# Side-chain replacements in an antibody Fv against a halobacterial output domain-containing protein

The target is a halobacterial output domain-containing protein from Natrialbaceae.

Target sequence: MTNTDPRSPAERMDSFAAEVDTLDGAAATSHDREVSVTVVEKESNLSVDLRSVFETATRYGMVAFDGDAASNKAELHFKPADVVFDGDYDV

Starting Fv, with heavy (H:) and light (L:) chains each numbered sequentially: VH: QVQLVQSGAEVKKPGSSVKVSCKASGGSFNYQHISWVRQAPGQGLEYLGYIYPNADRTNYNEKFKGRVTITADKSTSTAYMELSSLRSEDTAVYYCARRGGDSASGQGPFDVWGQGTMVTVSS VL: DVVMTQSPLSLPVTLGQPASISCRSSQSLDKSLDYTDLNWFQQRPGQSPRRLIYKISNRDSGVPDRFSGSGSGTDFTLKISRVEAEDVGVYYCMQRRFKKFTFGQGTKLEIK

A model of the two together, with the target as the first chain:
Amino acid sequence: MTNTDPRSPAERMDSFAAEVDTLDGAAATSHDREVSVTVVEKESNLSVDLRSVFETATRYGMVAFDGDAASNKAELHFKPADVVFDGDYDV
Amino acid sequence: QVQLVQSGAEVKKPGSSVKVSCKASGGSFNYQHISWVRQAPGQGLEYLGYIYPNADRTNYNEKFKGRVTITADKSTSTAYMELSSLRSEDTAVYYCARRGGDSASGQGPFDVWGQGTMVTVSS
Amino acid sequence: DVVMTQSPLSLPVTLGQPASISCRSSQSLDKSLDYTDLNWFQQRPGQSPRRLIYKISNRDSGVPDRFSGSGSGTDFTLKISRVEAEDVGVYYCMQRRFKKFTFGQGTKLEIK
């Protein structure tokens, strides 16, 4: 899917983190070049929470590039997709 | 420049409700948390909850669930906090604050605050 | 739940002298589980809070370089290298752990 959000990569990272924080069992922090997301099993199962995180990532043009998972939590690291692919947004 | 401007002071009777507004200007209202924090006279700061306007999603401090409702009007860039079943201990200054914006500048929570709204609950 | 404990709660300081405010969390901050958003706020008399420091040691724009933050684990410190009259007020630390925001009790800085 192509992200047509006109905001900068930094603004999209911040907005992605802000929206993930609204999801049950998830929390996010923006950093200089990535967003770290933690998903824990609380009131919903882990697989449902992860799906919502990835759906949100698509809407903000974010891709996962690293992660770790345990039985009751996952930690994921996202970055803006268009920062990695110079020239992908040429008209 | 982001600014948050709140509605004026209110005097309320116990058992009633109060609704405080917080109008944002100079920023991206839809894509940032608008949070609410209160301060009773001579006391510290107490977090109430937030709204993320773009998704119309809220999160509340468990202490206030059932009494606090936070809403947003994207067309006017205004957030609202309503507190019901007021008691004398709800007398406080109520602040809105935003969660920071640009991660490249190292933003974090509560980088911009409103001027505060005094709510007095008395018989 | 995380508890943030500040000390001292009252801090009288002579103008031009250094000041140090401690904040201790009941649980260690761990980047992999929590957001290490340890922040410091200043509230001057009659004013709204103002953020001074975010993410432990980063000064906000317009904050004088006489303010510095440090710490790790459970122990954090705000230092003012030379106190000025405009520094009078209450200082709060605040931590985010998962989705919870917790303020310390505040430290009232006064000129003696």

The structures and the effect of every replacement are computed predictions, not measurements.

## H:N54L + H:R57Y + H:R99H

This candidate ranks far lower than the starting design, which remains the current lead. In the lead, H:Arg57 hydrogen-bonds to target Thr22, H:Arg99 forms a salt bridge with target Asp21, and H:Asn54 lies at the margin. The variant cannot be placed reliably on the target. Losing the arginine contacts is a plausible cause, but the three replacements cannot be separated.

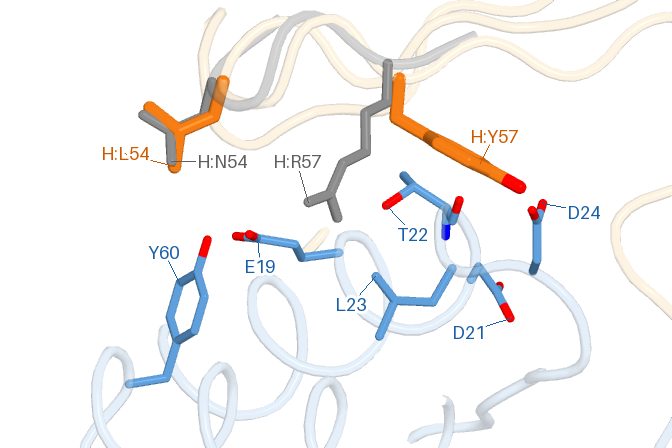
H:R57Y and H:N54L laid onto the earlier pose, with old side chains gray, new ones orange and target residues, including Glu19, Thr22 and Tyr60, blue. Throughout, dashed lines are the polar contacts of just the one model drawn; the description keeps to bonds found in a majority of the models.

## H:G101S + H:D102Y

The pair ranks higher and becomes the current lead. In CDR-H3, H:Asp102 holds a negative charge close to target Asp14. Tyrosine removes that charge, keeps the backbone hydrogen bond to Asp14 and rests against target Ser30, His31 and Asp32. H:Ser101 also meets Asp14 more fully than glycine does. Relief of repulsion and added packing probably outweigh the hydrogen bonds lost elsewhere, though neither replacement can claim the gain alone.

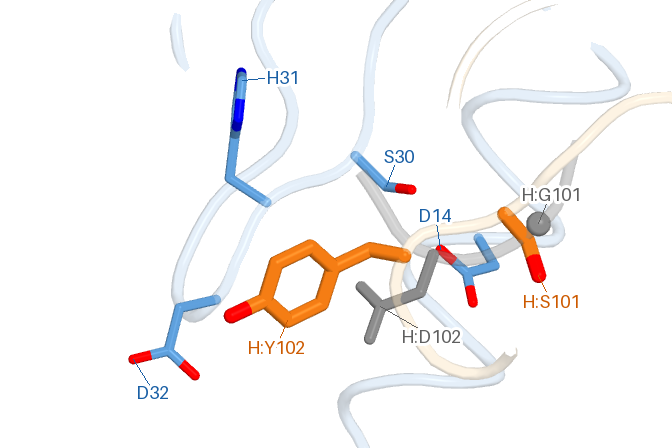
H:D102Y and H:G101S beside target Asp14, Ser30, His31 and Asp32, with the old binder laid onto the new pose.

## H:A55P + H:R99K

These replacements rank far lower than the current lead. H:Arg99 lies against target Ala17 and Ala18, pairs with Asp21 and bonds to the Ala28 backbone, whereas H:Ala55 only grazes target Glu19. No dependable pose emerges for the variant. Lysine keeps the charge but may be unable to bridge these partners as a guanidinium group does, and proline could also distort CDR-H2.

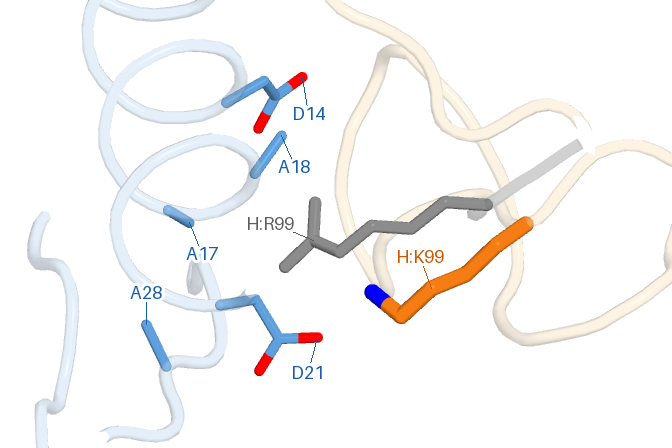
H:R99K near target Ala17, Ala18, Asp21 and Ala28.

## H:R99Y + L:D34E

The candidate ranks far lower. H:Tyr99 scarcely reaches target Asp21 and cannot form the salt bridge, while L:Glu34 adds only a faint contact with target Thr38. The pose shifts, and H:Arg57 loses a salt bridge to target Glu19. The missing charge pairs offer a likely explanation, although the light-chain replacement may contribute.

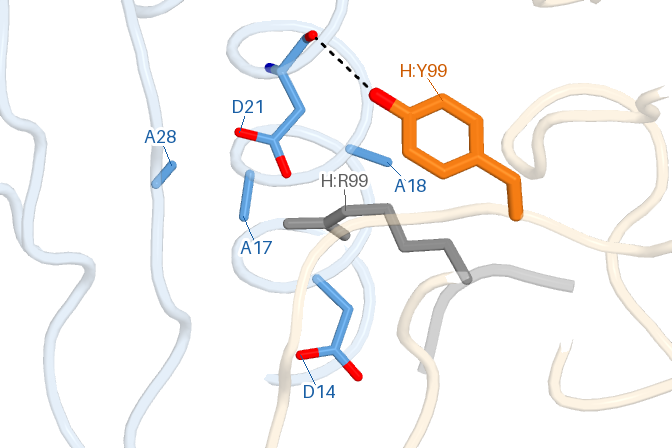
H:R99Y with target Asp14, Ala18, Asp21 and Ala28.

## H:Y52F

This single replacement ranks higher and is carried forward. The CDR-H2 ring still lies over target Ala18, Glu19 and Thr22 on a helix. Removing its hydroxyl costs hydrogen bonds to target Tyr60 and the Ser15 backbone, and H:Asn54 also loses its bond to Tyr60. These losses do not explain a gain. Possibly the hydroxyl's bonds fail to repay the cost of withdrawing it from water.

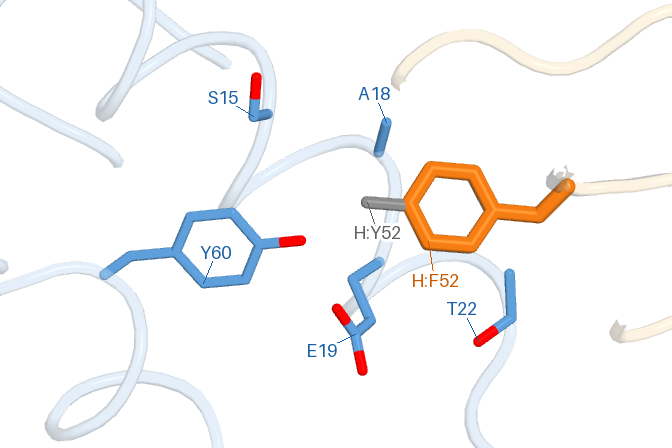
H:Y52F among target Ser15, Ala18, Glu19, Thr22 and Tyr60.

## L:D34G + L:R97L

Together these rank lower, and the lead is unchanged. Position L:34 is peripheral in both models, and neither residue at L:97 holds a steady target contact. Elsewhere, L:Lys99 loses its salt bridge to target Asp24. The direct contacts explain little, so an indirect effect, such as glycine loosening CDR-L1, is possible.

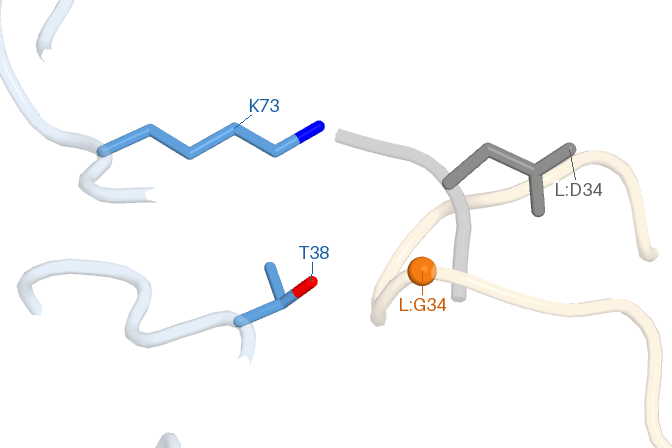
L:D34G near target Thr38 and Lys73.

## L:F98V

Valine here ranks far lower. L:Phe98 in CDR-L3 covers target Gly25, Ala26 and Val40, but L:Val98 merely brushes Asp24. Neighbouring L:Lys99 trades its salt bridge for backbone hydrogen bonds. Glycine and alanine leave a shallow surface suited to a broad ring, which the short, branched valine appears unable to cover.

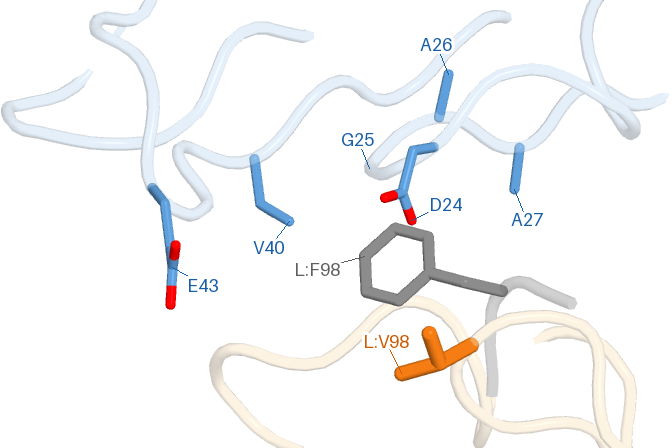
L:F98V with target Asp24, Gly25, Ala26 and Val40.

## H:F52Q

With glutamine, the design ranks far lower. The phenyl ring that sits on target Ala18, Glu19 and Thr22 is gone, and the binder's placement becomes uncertain. Because tyrosine and phenylalanine both support a pose, this stretch of helix seems to need a flat aromatic face that a flexible, polar side chain cannot supply.

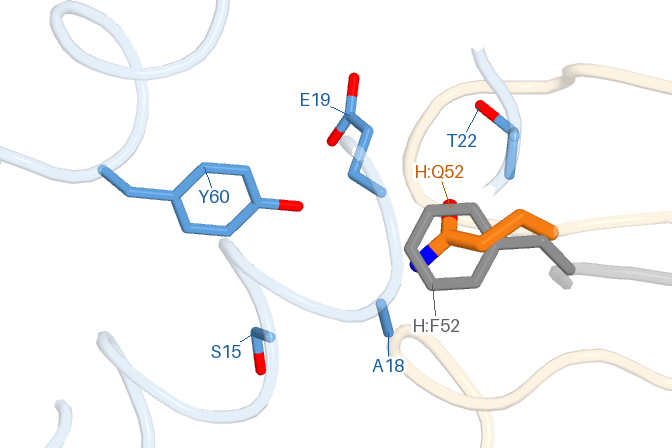
H:F52Q beside target Ala18, Glu19 and Thr22.

## H:R57N + H:Q107N + L:Y35V

This combination ranks far lower than the current lead. H:Asn57 keeps a hydrogen bond to target Thr22 but gives up arginine's packing there and its salt bridge to Glu19. L:Val35 largely withdraws from target Ala27. H:Asn107 gains contacts with target Thr29 and Ser30, which apparently do not compensate, though each replacement's share is unknown.

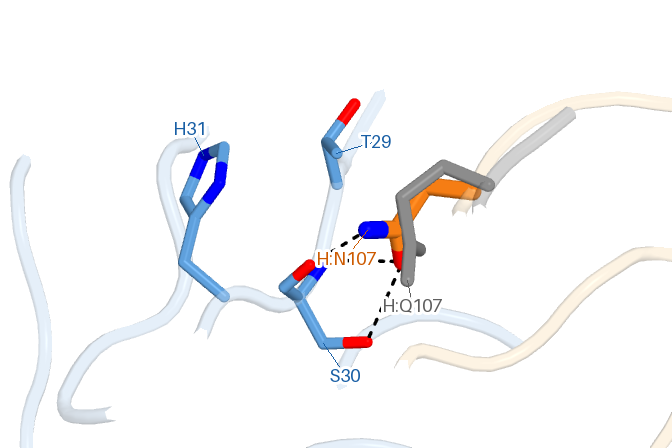
H:Q107N alongside target Thr29, Ser30 and His31.

## H:Q32Y + H:S103R + L:K99Q

The resulting candidate ranks far lower. H:Arg103 replaces serine's hydrogen bond to target Asp14 with salt bridges to Asp14 and Asp32. Meanwhile L:Gln99 exchanges lysine's salt bridge to target Asp24 for backbone hydrogen bonds, and the already marginal position H:32 loses steady contact. The contacts identify no single cause, but they show that new salt bridges need not improve a design.

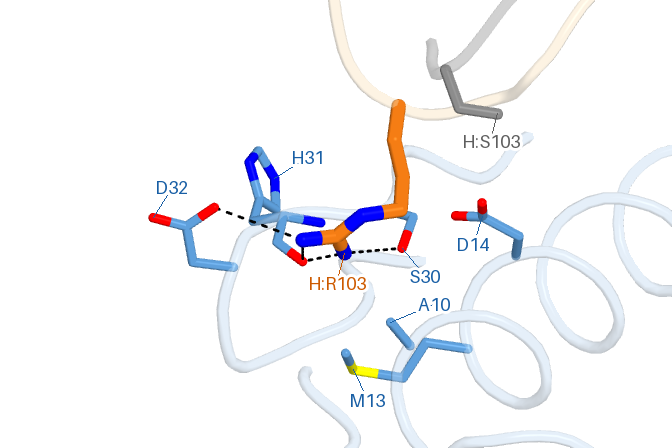
H:S103R near target Ala10, Asp14 and Asp32, with the old binder laid onto the new pose.

## H:Y31Q + H:F52Y

This pair ranks far lower and yields no trustworthy pose. In the lead, H:Tyr31 of CDR-H1 rests against target Pro6, Ser15 and Tyr60. Tyrosine at H:52 is less favored than phenylalanine but supports a pose in earlier designs, so suspicion falls mainly on losing the H:31 ring, a change not tested alone.

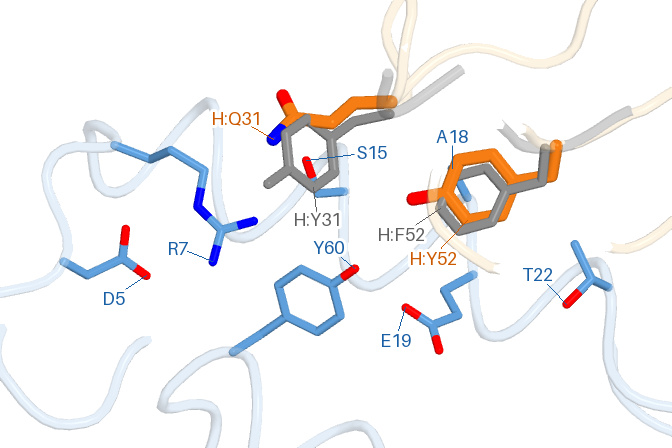
H:Y31Q and H:F52Y with target Arg7, Ser15, Ala18, Glu19 and Tyr60.

## H:R99F + L:Y35F

The two phenylalanines rank far lower. One removes the charge that H:Arg99 offers target Asp21, and the other removes the hydroxyl from L:Tyr35, which lies against target Ala27. The modelled complex is too uncertain to show new contacts. The lost salt bridge is the larger chemical change and seems the likelier cause.

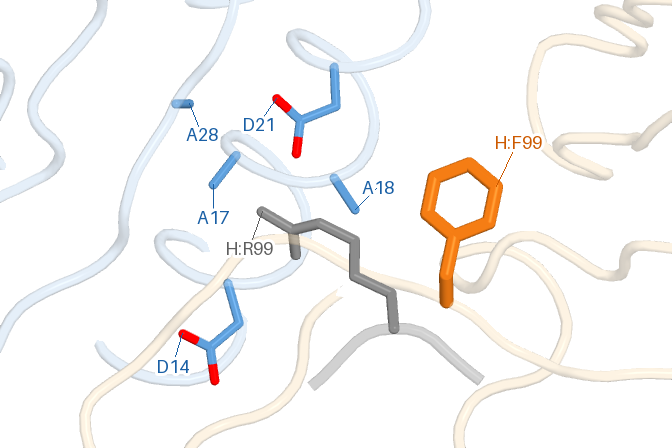
H:R99F near target Ala17, Ala18 and Asp21.

## H:N30R + H:Y31L

This candidate also ranks far lower. In the lead, H:Asn30 touches target Asn3 and H:Tyr31 spans target Pro6, Ser15 and Tyr60, whereas the variant has no well-defined placement. Both polar and aliphatic substitutes for H:Tyr31 now coincide with this result, suggesting that its ring matters, although each comes with a second replacement.

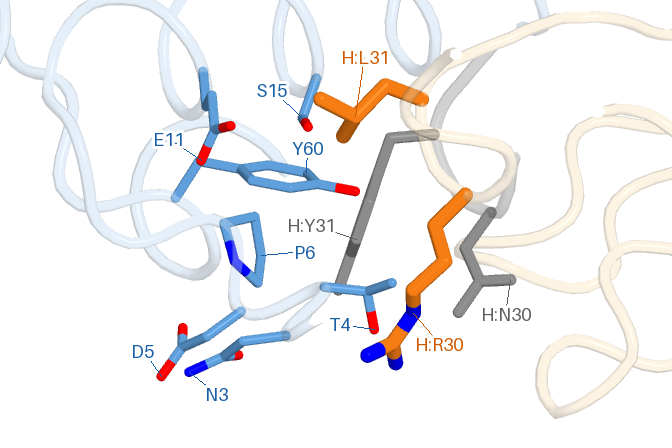
H:Y31L and H:N30R beside target Asn3, Pro6, Ser15 and Tyr60.

## H:A55V + L:L29V + L:R97D

The candidate ranks higher, and all three replacements enter the current lead. H:Val55 settles against target Glu19, which alanine hardly reaches. Neither light-chain position contacts the target steadily, before or after, yet L:Asp34 gains packing against target Thr38 and L:Phe98 against target Lys42. The benefit may come from valine's added bulk, an indirect adjustment of the light-chain loops, or both.

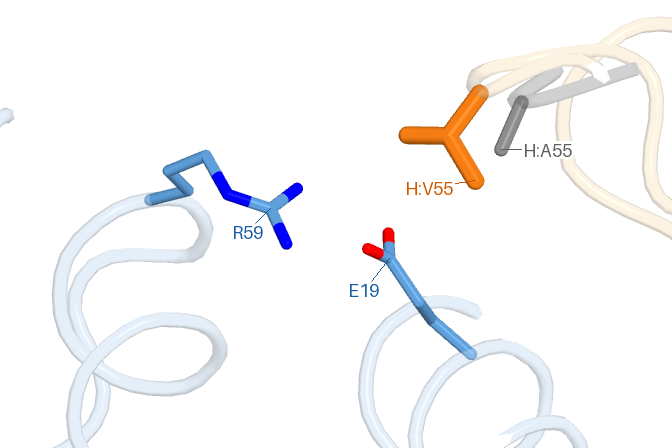
H:A55V with target Glu19 and Arg59.

## L:D34L

Leucine ranks far lower than aspartate. In the current lead, L:Asp34 is closely engaged with the target's strands, hydrogen-bonding to Thr29, Ser36 and Thr38, including the Thr38 backbone. Leucine occupies much the same surface but makes none of these bonds, and H:Tyr102 loses its backbone bond to target Asp14. This hydroxyl-rich patch appears to need a hydrogen-bond acceptor as well as a good fit.

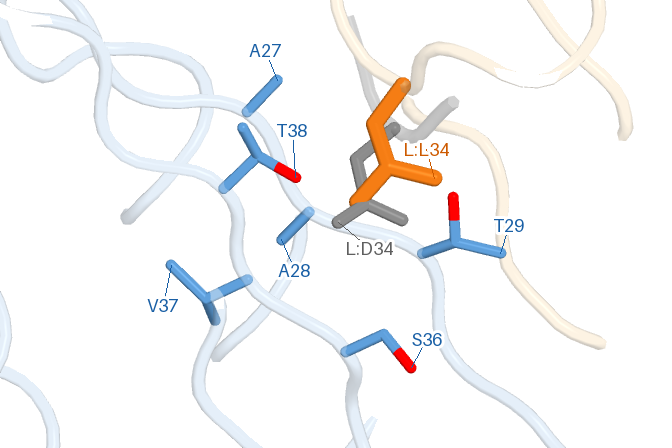
L:D34L among target Ala27, Thr29, Ser36 and Thr38.

## L:Y35F

The replacement ranks about level with the current lead and is not kept. Either ring lies against target Thr38, so the hydroxyl seems to contribute little in this pose.

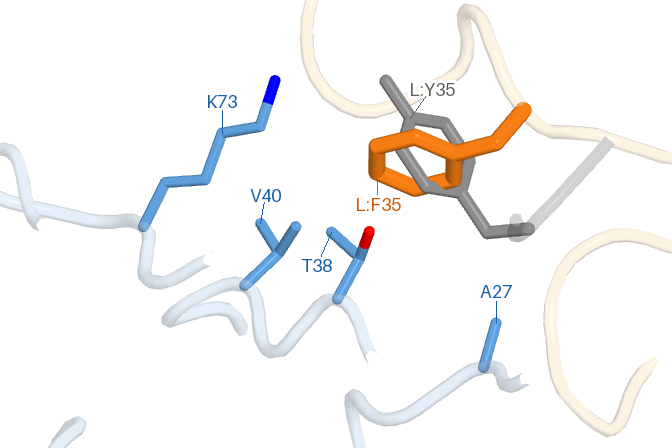
L:Y35F near target Ala27, Thr38, Val40 and Lys73.

## H:R99F

On its own, this replacement ranks lower. H:Phe99 touches target Asp21 but cannot pair with its charge, and arginine's contact with Ala18 disappears as nearby CDR-H3 contacts rearrange. This supports a role for the salt bridge. The penalty is milder than in the earlier pairing with L:Y35F, perhaps because this lead is better anchored by its light chain.

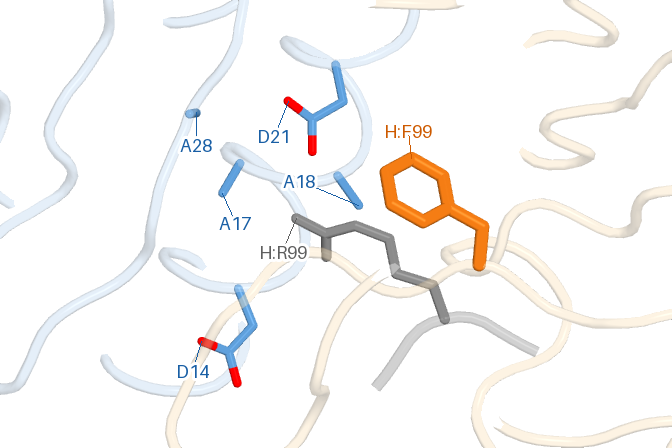
H:R99F with target Asp14, Ala18, Asp21 and Ala28.

## The resulting design and the target's preferences

The best design carries H:Y52F + H:A55V + H:G101S + H:D102Y + L:L29V + L:R97D. It ranks far higher than the start, and its interface is predicted with confidence.

Final sequence: VH: QVQLVQSGAEVKKPGSSVKVSCKASGGSFNYQHISWVRQAPGQGLEYLGYIFPNVDRTNYNEKFKGRVTITADKSTSTAYMELSSLRSEDTAVYYCARRGSYSASGQGPFDVWGQGTMVTVSS VL: DVVMTQSPLSLPVTLGQPASISCRSSQSVDKSLDYTDLNWFQQRPGQSPRRLIYKISNRDSGVPDRFSGSGSGTDFTLKISRVEAEDVGVYYCMQRDFKKFTFGQGTKLEIK

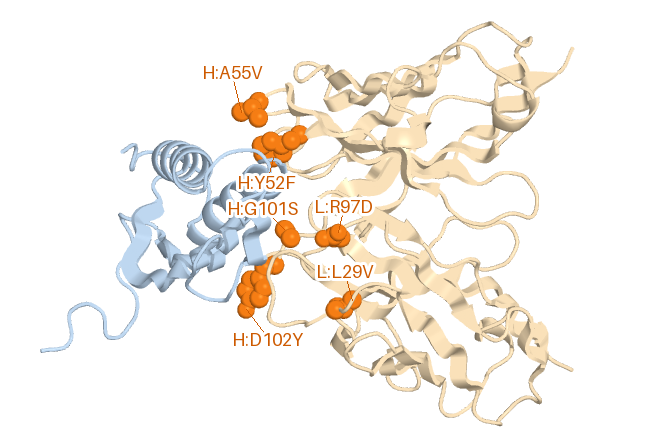
The whole final complex, with the target pale blue, the binder pale orange and side chains that differ from the start as orange spheres.

The predictions favor positive charges facing the target's acidic helix and adjoining loop: H:Arg99 and L:Arg96 at Asp21, H:Arg57 at Glu19, and L:Lys99 at Asp24. Of these, only H:Arg99 is tested alone, and every candidate lacking it ranks lower. They also favor aromatic rings on the flanking surfaces, most clearly H:Phe52 over target Ala18, Glu19 and Thr22, and L:Phe98 over target Gly25, Ala26 and Val40. H:Tyr31 probably plays a similar part.

On the target's strands, the models prefer L:Asp34 as an acceptor for serine and threonine hydroxyls, while either tyrosine or phenylalanine serves at L:35. Near target Asp14 they favor the neutral pair H:Ser101 and H:Tyr102, and beside Glu19 they favor H:Val55 together with its accompanying light-chain replacements. They argue against placing an acid beside target Asp14, replacing the central rings with small or polar side chains, and trading the polar contacts of H:Arg99 or L:Asp34 for hydrophobic packing alone.